# Interface mutations in a minibinder against fish phospholipase A2

The target is a phospholipase A2, a phospholipid-cleaving enzyme, from teleost fish. The binding site combines largely hydrophobic helical surfaces, scattered charged residues and loops containing glycines and tyrosines.

Target sequence: MTQHLTLSLVLFSLPSSNIRGKVGVSSVMHSTALLLLLTAYVAHGSLLQFARMIKCTQPGVNPFMYNNYGCWCGLGGTGKPRDELDGCCEVHDHCYQASRHLPDCRPVIDYPYINLYRFSCANGQVSCSASSHVCQVSVCECDRVATNCFAQSTYNPKNKNLDPKVHCLS

The binder has 86 residues and meets this site with its N-terminal loop and three helices.

Starting sequence: MFGDALKSDEDIAIMAGHMRSTANALELVKQGKATSPFYAPFRDPEDREYLRGIFQMMLDKLEKRKNPSENAKAHMAYLRRALSLL

The two are predicted to dock like this:
Amino acid sequence: MTQHLTLSLVLFSLPSSNIRGKVGVSSVMHSTALLLLLTAYVAHGSLLQFARMIKCTQPGVNPFMYNNYGCWCGLGGTGKPRDELDGCCEVHDHCYQASRHLPDCRPVIDYPYINLYRFSCANGQVSCSASSHVCQVSVCECDRVATNCFAQSTYNPKNKNLDPKVHCLS
Amino acid sequence: MFGDALKSDEDIAIMAGHMRSTANALELVKQGKATSPFYAPFRDPEDREYLRGIFQMMLDKLEKRKNPSENAKAHMAYLRRALSLL
Repeated sequence: MTQHLTLSLVLFSLPSSNIRGKVGVSSVMHSTALLLLLTAYVAHGSLLQFARMIKCTQPGVNPFMYNNYGCWCGLGGTGKPRDELDGCCEVHDHCYQASRHLPDCRPVIDYPYINLYRFSCANGQVSCSASSHVCQVSVCECDRVATNCFAQSTYNPKNKNLDPKVHCLS
Repeated sequence: MFGDALKSDEDIAIMAGHMRSTANALELVKQGKATSPFYAPFRDPEDREYLRGIFQMMLDKLEKRKNPSENAKAHMAYLRRALSLL
């Protein structure tokens, strides 16, 4: 059942042009939520929003440089952060965990790593959409804070691709 | 950033379901059956390259597990399928 719901959200958002023409006033709350999900799927892959935020705050940076950095940046997280940049990622991981515990957040559809929030980029500044659901806004704000933290932190190439079994023990 | 996505078996199961949907979407793009703007990131070379990097990172982490659960095996299968289509 869960896999069918996930497949329906990904595949069912296909006919975007007809959906744009059907925004009605009387069912705004339910129709708006469906339209926001469909437009977010159409406009952005859920896995790409964070990368696009990084590019907003740091044009020309390859967002992949922040994967497998220190003990907290990328997949996994244990131990003491290696530096300030690694600390940004620890805070980000905790922020995602907090968002999963918000009321009204659905375990599968609102899962942070595939959350379909909307944001805008202006003059290198990220703004999260105020009209999004609380789960979308929460994850978007986690990502926004992290990308600003990245932009203000020194990147130490020696912390890229650390072995966590050696360097990330508490 | 993606710290908890592969930590618990529940998280792995959730991500495996989404990876199955992603692999199915990539298949539809390959078949020319994906006409909605939703599929545009799956055709864009820069987006495809970023997805390849993320999916390979997830696969590498799962492949290091000594006794993978059925959910981890399913997730790895969907990751391999998606990577083959990217």

All structures and outcomes are computed, and none has been confirmed by experiment. Each round mutates the baseline, the best design so far, and mutations carry forward only where stated.

## Round 1: S36F

Binder S36 lies in a loop and has no stable target contact. With phenylalanine there, predicted affinity increases, and S36F enters the baseline. The ring packs against target L37, as do binder F38 and Y39, so the gain probably comes from covering hydrophobic surface.

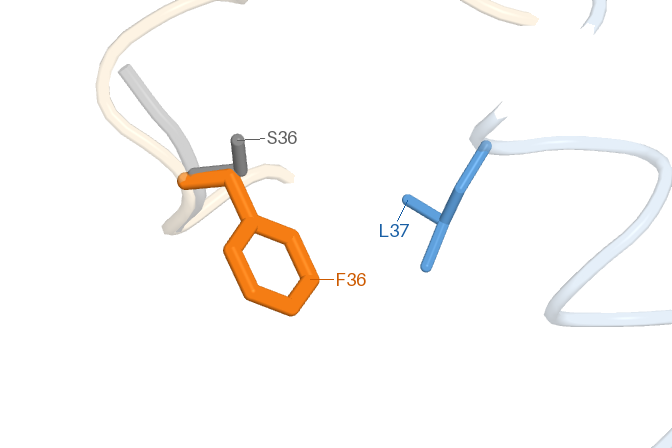
S36F beside target L37, with the old side chain gray, the new one orange and target residues blue. Dashes in these pictures mark polar contacts in a single prediction; the text goes by what most predictions agree on, which may be fewer bonds.

## Round 2: F38E

Binder F38, in helix 2, lies against target L37 and Y41, and its backbone hydrogen-bonds to H44. Glutamate leaves computed binding about level and is not kept. E38 finds no lasting partner, but binder T22 now engages target H44 and binder A25 reaches target L36, which may compensate.

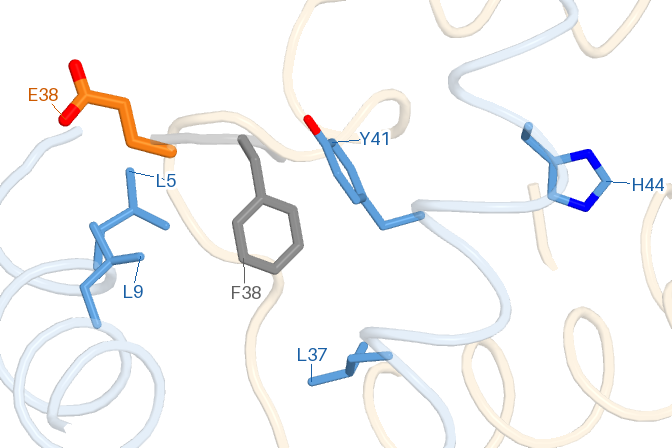
F38E with target L37, Y41 and H44.

## Round 3: G53W

Binder G53, in helix 3, only grazes target F64. The tryptophan variant underperforms in silico. It cannot be placed reliably on the target, so crowding by the bulky indole is only a possible explanation.

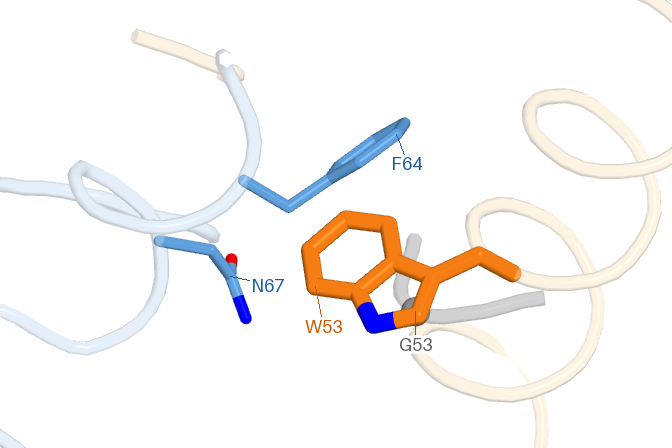
G53W with target F64 and N67.

## Round 4: D4N

In the binder's N-terminal loop, D4 hydrogen-bonds through its backbone to target Y113. Computed binding goes up with asparagine, which joins the baseline. N4 keeps that bond, adds hydrogen bonds to target Q97 and the D93 backbone, and packs against Q97 and Y113. The amide likely helps by supplying a hydrogen-bond donor and removing negative charge near D93.

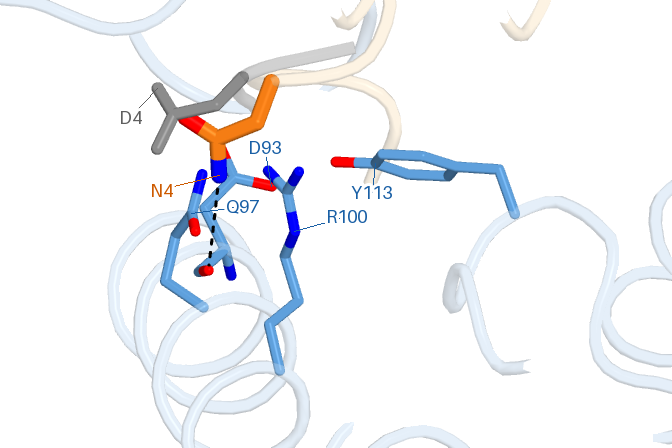
D4N with target D93, Q97, R100 and Y113.

## Round 5: F38E+Y50T

Binder F38 touches target L37, L38 and Y41, while Y50 in binder helix 3 spans target L48, A51, P63 and F64. Predicted affinity is essentially unchanged, and the baseline stands. The binder shifts, and E38 disengages. T50 retains only the L48 packing but hydrogen-bonds to target K55, perhaps offsetting the lost ring.

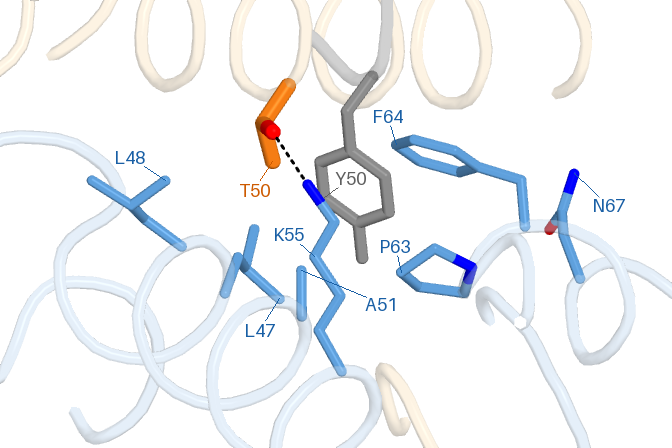
Y50T with target L48, A51, K55, P63 and F64.

## Round 6: D11V

Binder D11, in helix 1, forms a salt bridge with target R100 and both hydrogen-bonds to and rests against Y111. Predicted affinity decreases sharply with valine. V11 still touches Y111 but makes neither polar interaction, and binder M1 loses part of its hold. Hydrophobic contact appears to be a poor substitute for the carboxylate.

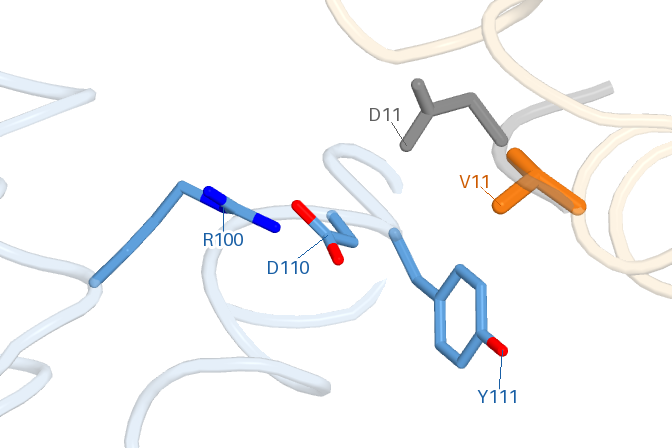
D11V with target R100, D110 and Y111.

## Round 7: M15R+I54T

Binder M15, in helix 1, sits against target Y111 and Y113, and binder I54, in helix 3, against target F64. The pair comes out far behind in the prediction, with no dependable binding geometry. Both mutations put polar groups against aromatic surfaces, a plausible cost that cannot be assigned to either alone.

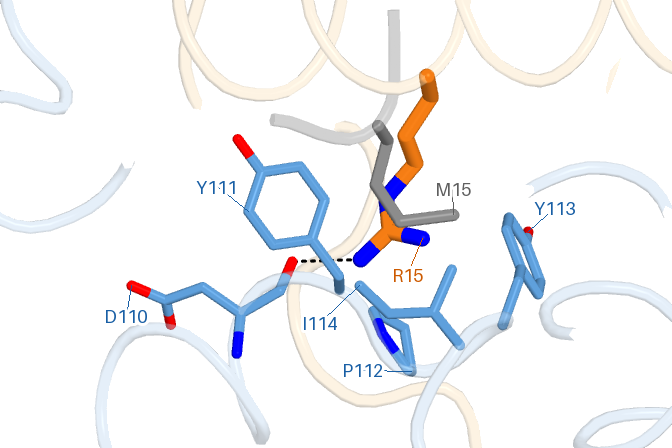
M15R with target Y111, Y113 and neighboring loop residues.

## Round 8: F55Y+M57I

In binder helix 3, F55 contacts target H44, and M57 contacts target N67, N68 and L75. The variant roughly ties the baseline in silico and is set aside. Y55 hydrogen-bonds to the backbone of target A43, while I57 trades N68 for F64, suggesting an exchange of comparable contacts.

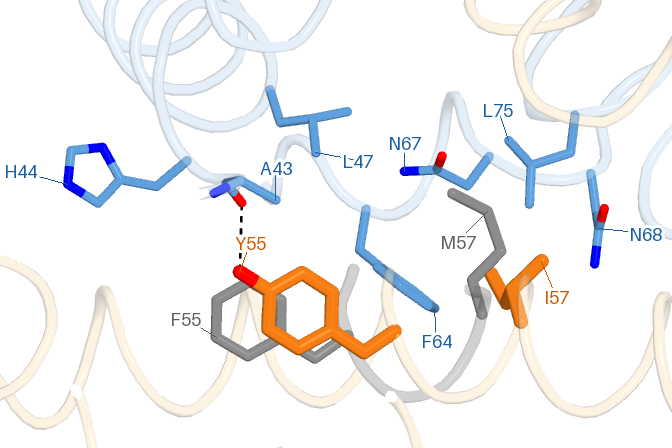
F55Y+M57I with target A43, H44, F64, N67, N68 and L75.

## Round 9: M1Q+N4Y

Binder M1 nestles among target F50, Y66, C89 and F150, and binder N4 hydrogen-bonds to target D93, Q97 and Y113. Computed binding goes down when both are replaced. Q1 gains hydrogen bonds but leaves Y66 and F150, while Y4 packs broadly without the bonds of N4. Either a polar group in the aromatic pocket or the loss of those bonds could be responsible.

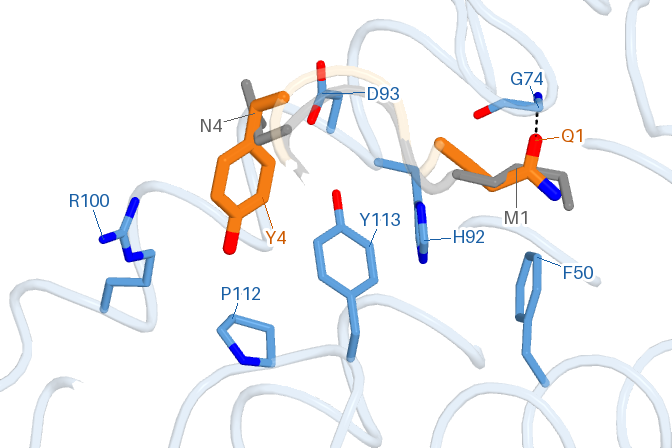
M1Q+N4Y with target F50, G74, H92, D93, R100 and Y113.

## Round 10: L28F+F38E

Binder L28, in helix 1, touches target L37, and binder F38 touches target L37, L38 and Y41. This combination outperforms the baseline in silico and replaces it. E38 rests against target H44, F28 has no persistent contact, and binder H18 and F42 reach target L47 and A43, respectively. F38E alone is neutral in round 2, which points to L28F or the pairing, although the contacts offer no clear explanation.

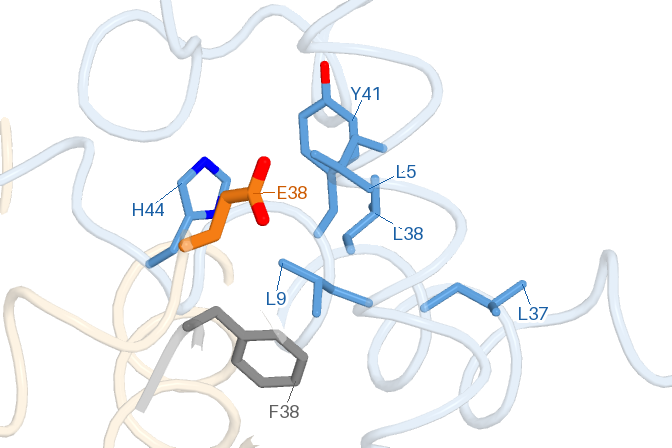
F38E with target L37, L38, Y41 and H44.

## Round 11: Y50T+M57I

Binder Y50 covers target L48, A51, P63 and F64, and binder M57 meets target N67, N68 and L75. Predicted affinity decreases. In a shifted pose, T50 touches only L48, and I57 touches F64 and N67. Each mutation appears earlier in a neutral pair, but here T50 lacks its K55 bond and I57 its L75 contact, which may account for the difference.

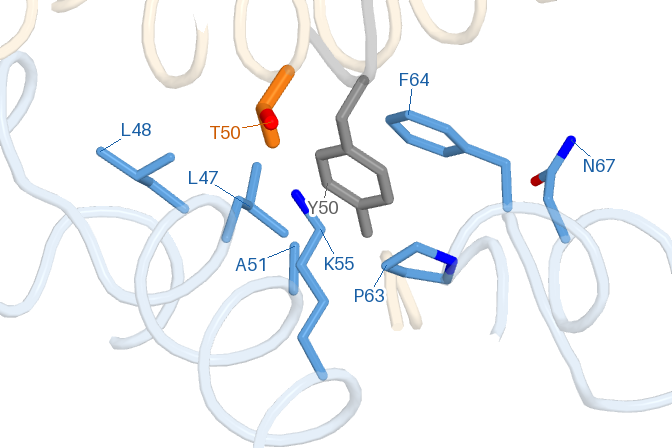
Y50T with target L48, A51, K55, P63 and F64.

## Round 12: N4Q+I14Y

Binder N4 hydrogen-bonds to the target D93 backbone and, through its own backbone, to Y111 and Y113. In binder helix 1, I14 contacts target V108 and Y111. Computed binding goes down steeply with the two mutations. Q4 loses the D93 and Y111 bonds, whereas Y14 keeps the same partners. The longer amide may fit the loop poorly, though a cost from the tyrosine cannot be excluded.

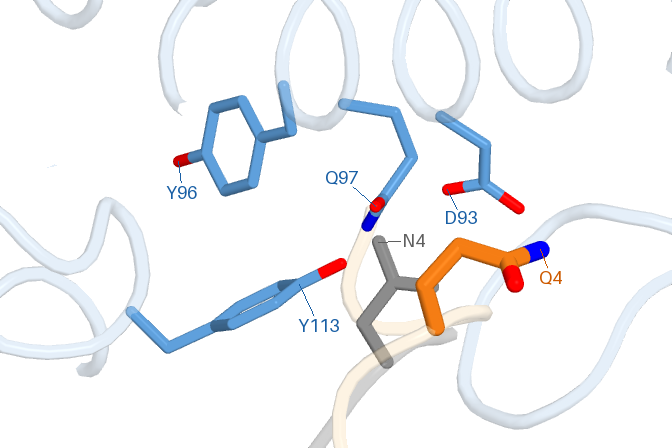
N4Q with target D93, Y96, Q97 and Y113.

## Round 13: H18L+E46D

Binder H18, in helix 1, faces target V42, L47 and I114, and E46 in binder helix 3 forms a salt bridge with target K55. The variant comes out ahead in the prediction and becomes the baseline. L18 keeps the same neighbors, while D46 only brushes K55. Leucine plausibly suits this aliphatic patch better than histidine, but neither mutation is tested alone.

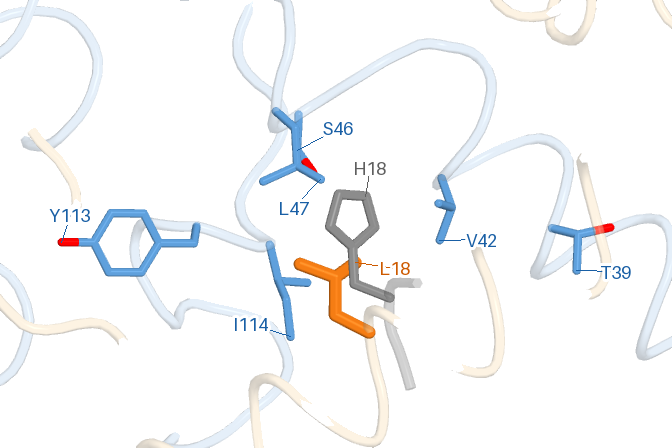
H18L with target V42, L47 and I114.

## Round 14: F28L+M57F

In the current baseline, binder F28 lies across target L35, L36 and T39, and binder M57 meets target N67, N68, G74 and L75. The double mutant underperforms by a wide margin in silico, and its placement is too uncertain to assign contacts. Leucine may cover less of the target helix, or a rigid ring may fit poorly where methionine can bend.

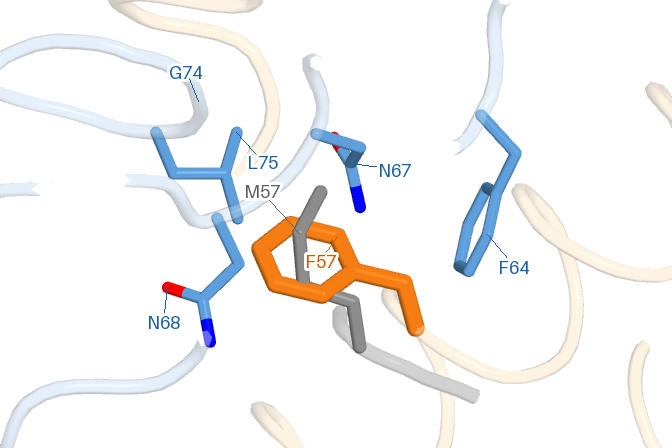
M57F with target F64, N67, N68, G74 and L75.

## Round 15: F2K+F36Y

Binder F2 packs against target Y113 and shares a backbone hydrogen bond with G74. Binder F36, also in a loop, covers target L36, L37 and A40. Predicted affinity decreases greatly. The binder repositions, with K2 scarcely reaching G74, Y36 lying on target L34 and L37, and binder M1 leaving target F50. A loosened N-terminal loop is a likely cause, though the added hydroxyl may contribute.

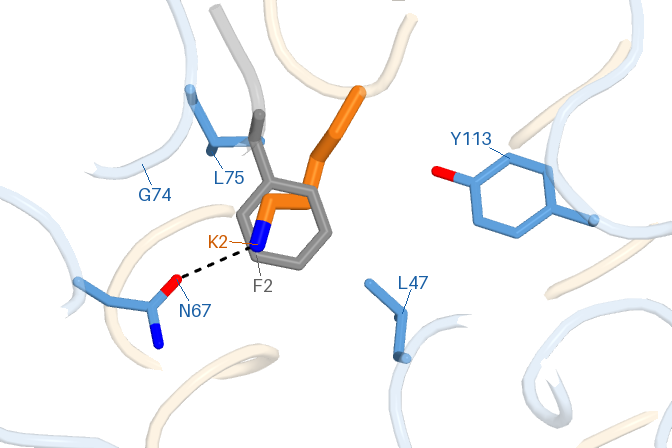
F2K with target G74, L75 and Y113.

## Final design: D4N+H18L+L28F+S36F+F38E+E46D

The round 13 design is the best of the series. It comes out far ahead of the starting design in the prediction, and its interface is modelled with confidence.

Final sequence: MFGNALKSDEDIAIMAGLMRSTANALEFVKQGKATFPEYAPFRDPDDREYLRGIFQMMLDKLEKRKNPSENAKAHMAYLRRALSLL

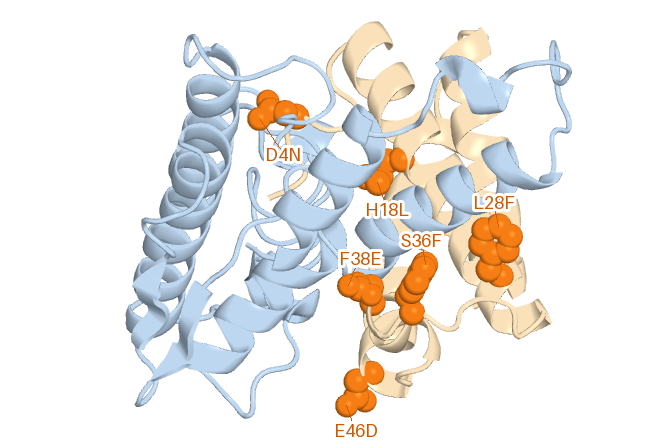
The final complex, with the target pale blue, the binder pale orange and side chains that differ from the start as orange spheres.

## What the predictions favor

The predictions favor an N-terminal binder loop held by both packing and hydrogen bonds. M1 sits among target F50, Y66 and F150, F2 lies against target Y113, and the short amide of N4 bonds to the target D93 backbone. Binder helix 1 needs a carboxylate at position 11 for target R100 and Y111.

Elsewhere, the favored side chains are mostly hydrophobic. Binder I14 and M15 cover target Y111, L18 meets an aliphatic patch, and F28 and F36 cover the target helix from L35 to A40. In binder helix 3, Y50 and I54 rest on target F64, and flexible M57 lies beside target L75. Binder position 38 tolerates glutamate.

The clearest things to avoid are valine at 11 and tryptophan at 53. Paired mutations also argue, less directly, against polar or charged replacements at 1, 2, 15 and 54, side chains larger than asparagine at 4, and an aromatic ring at 57.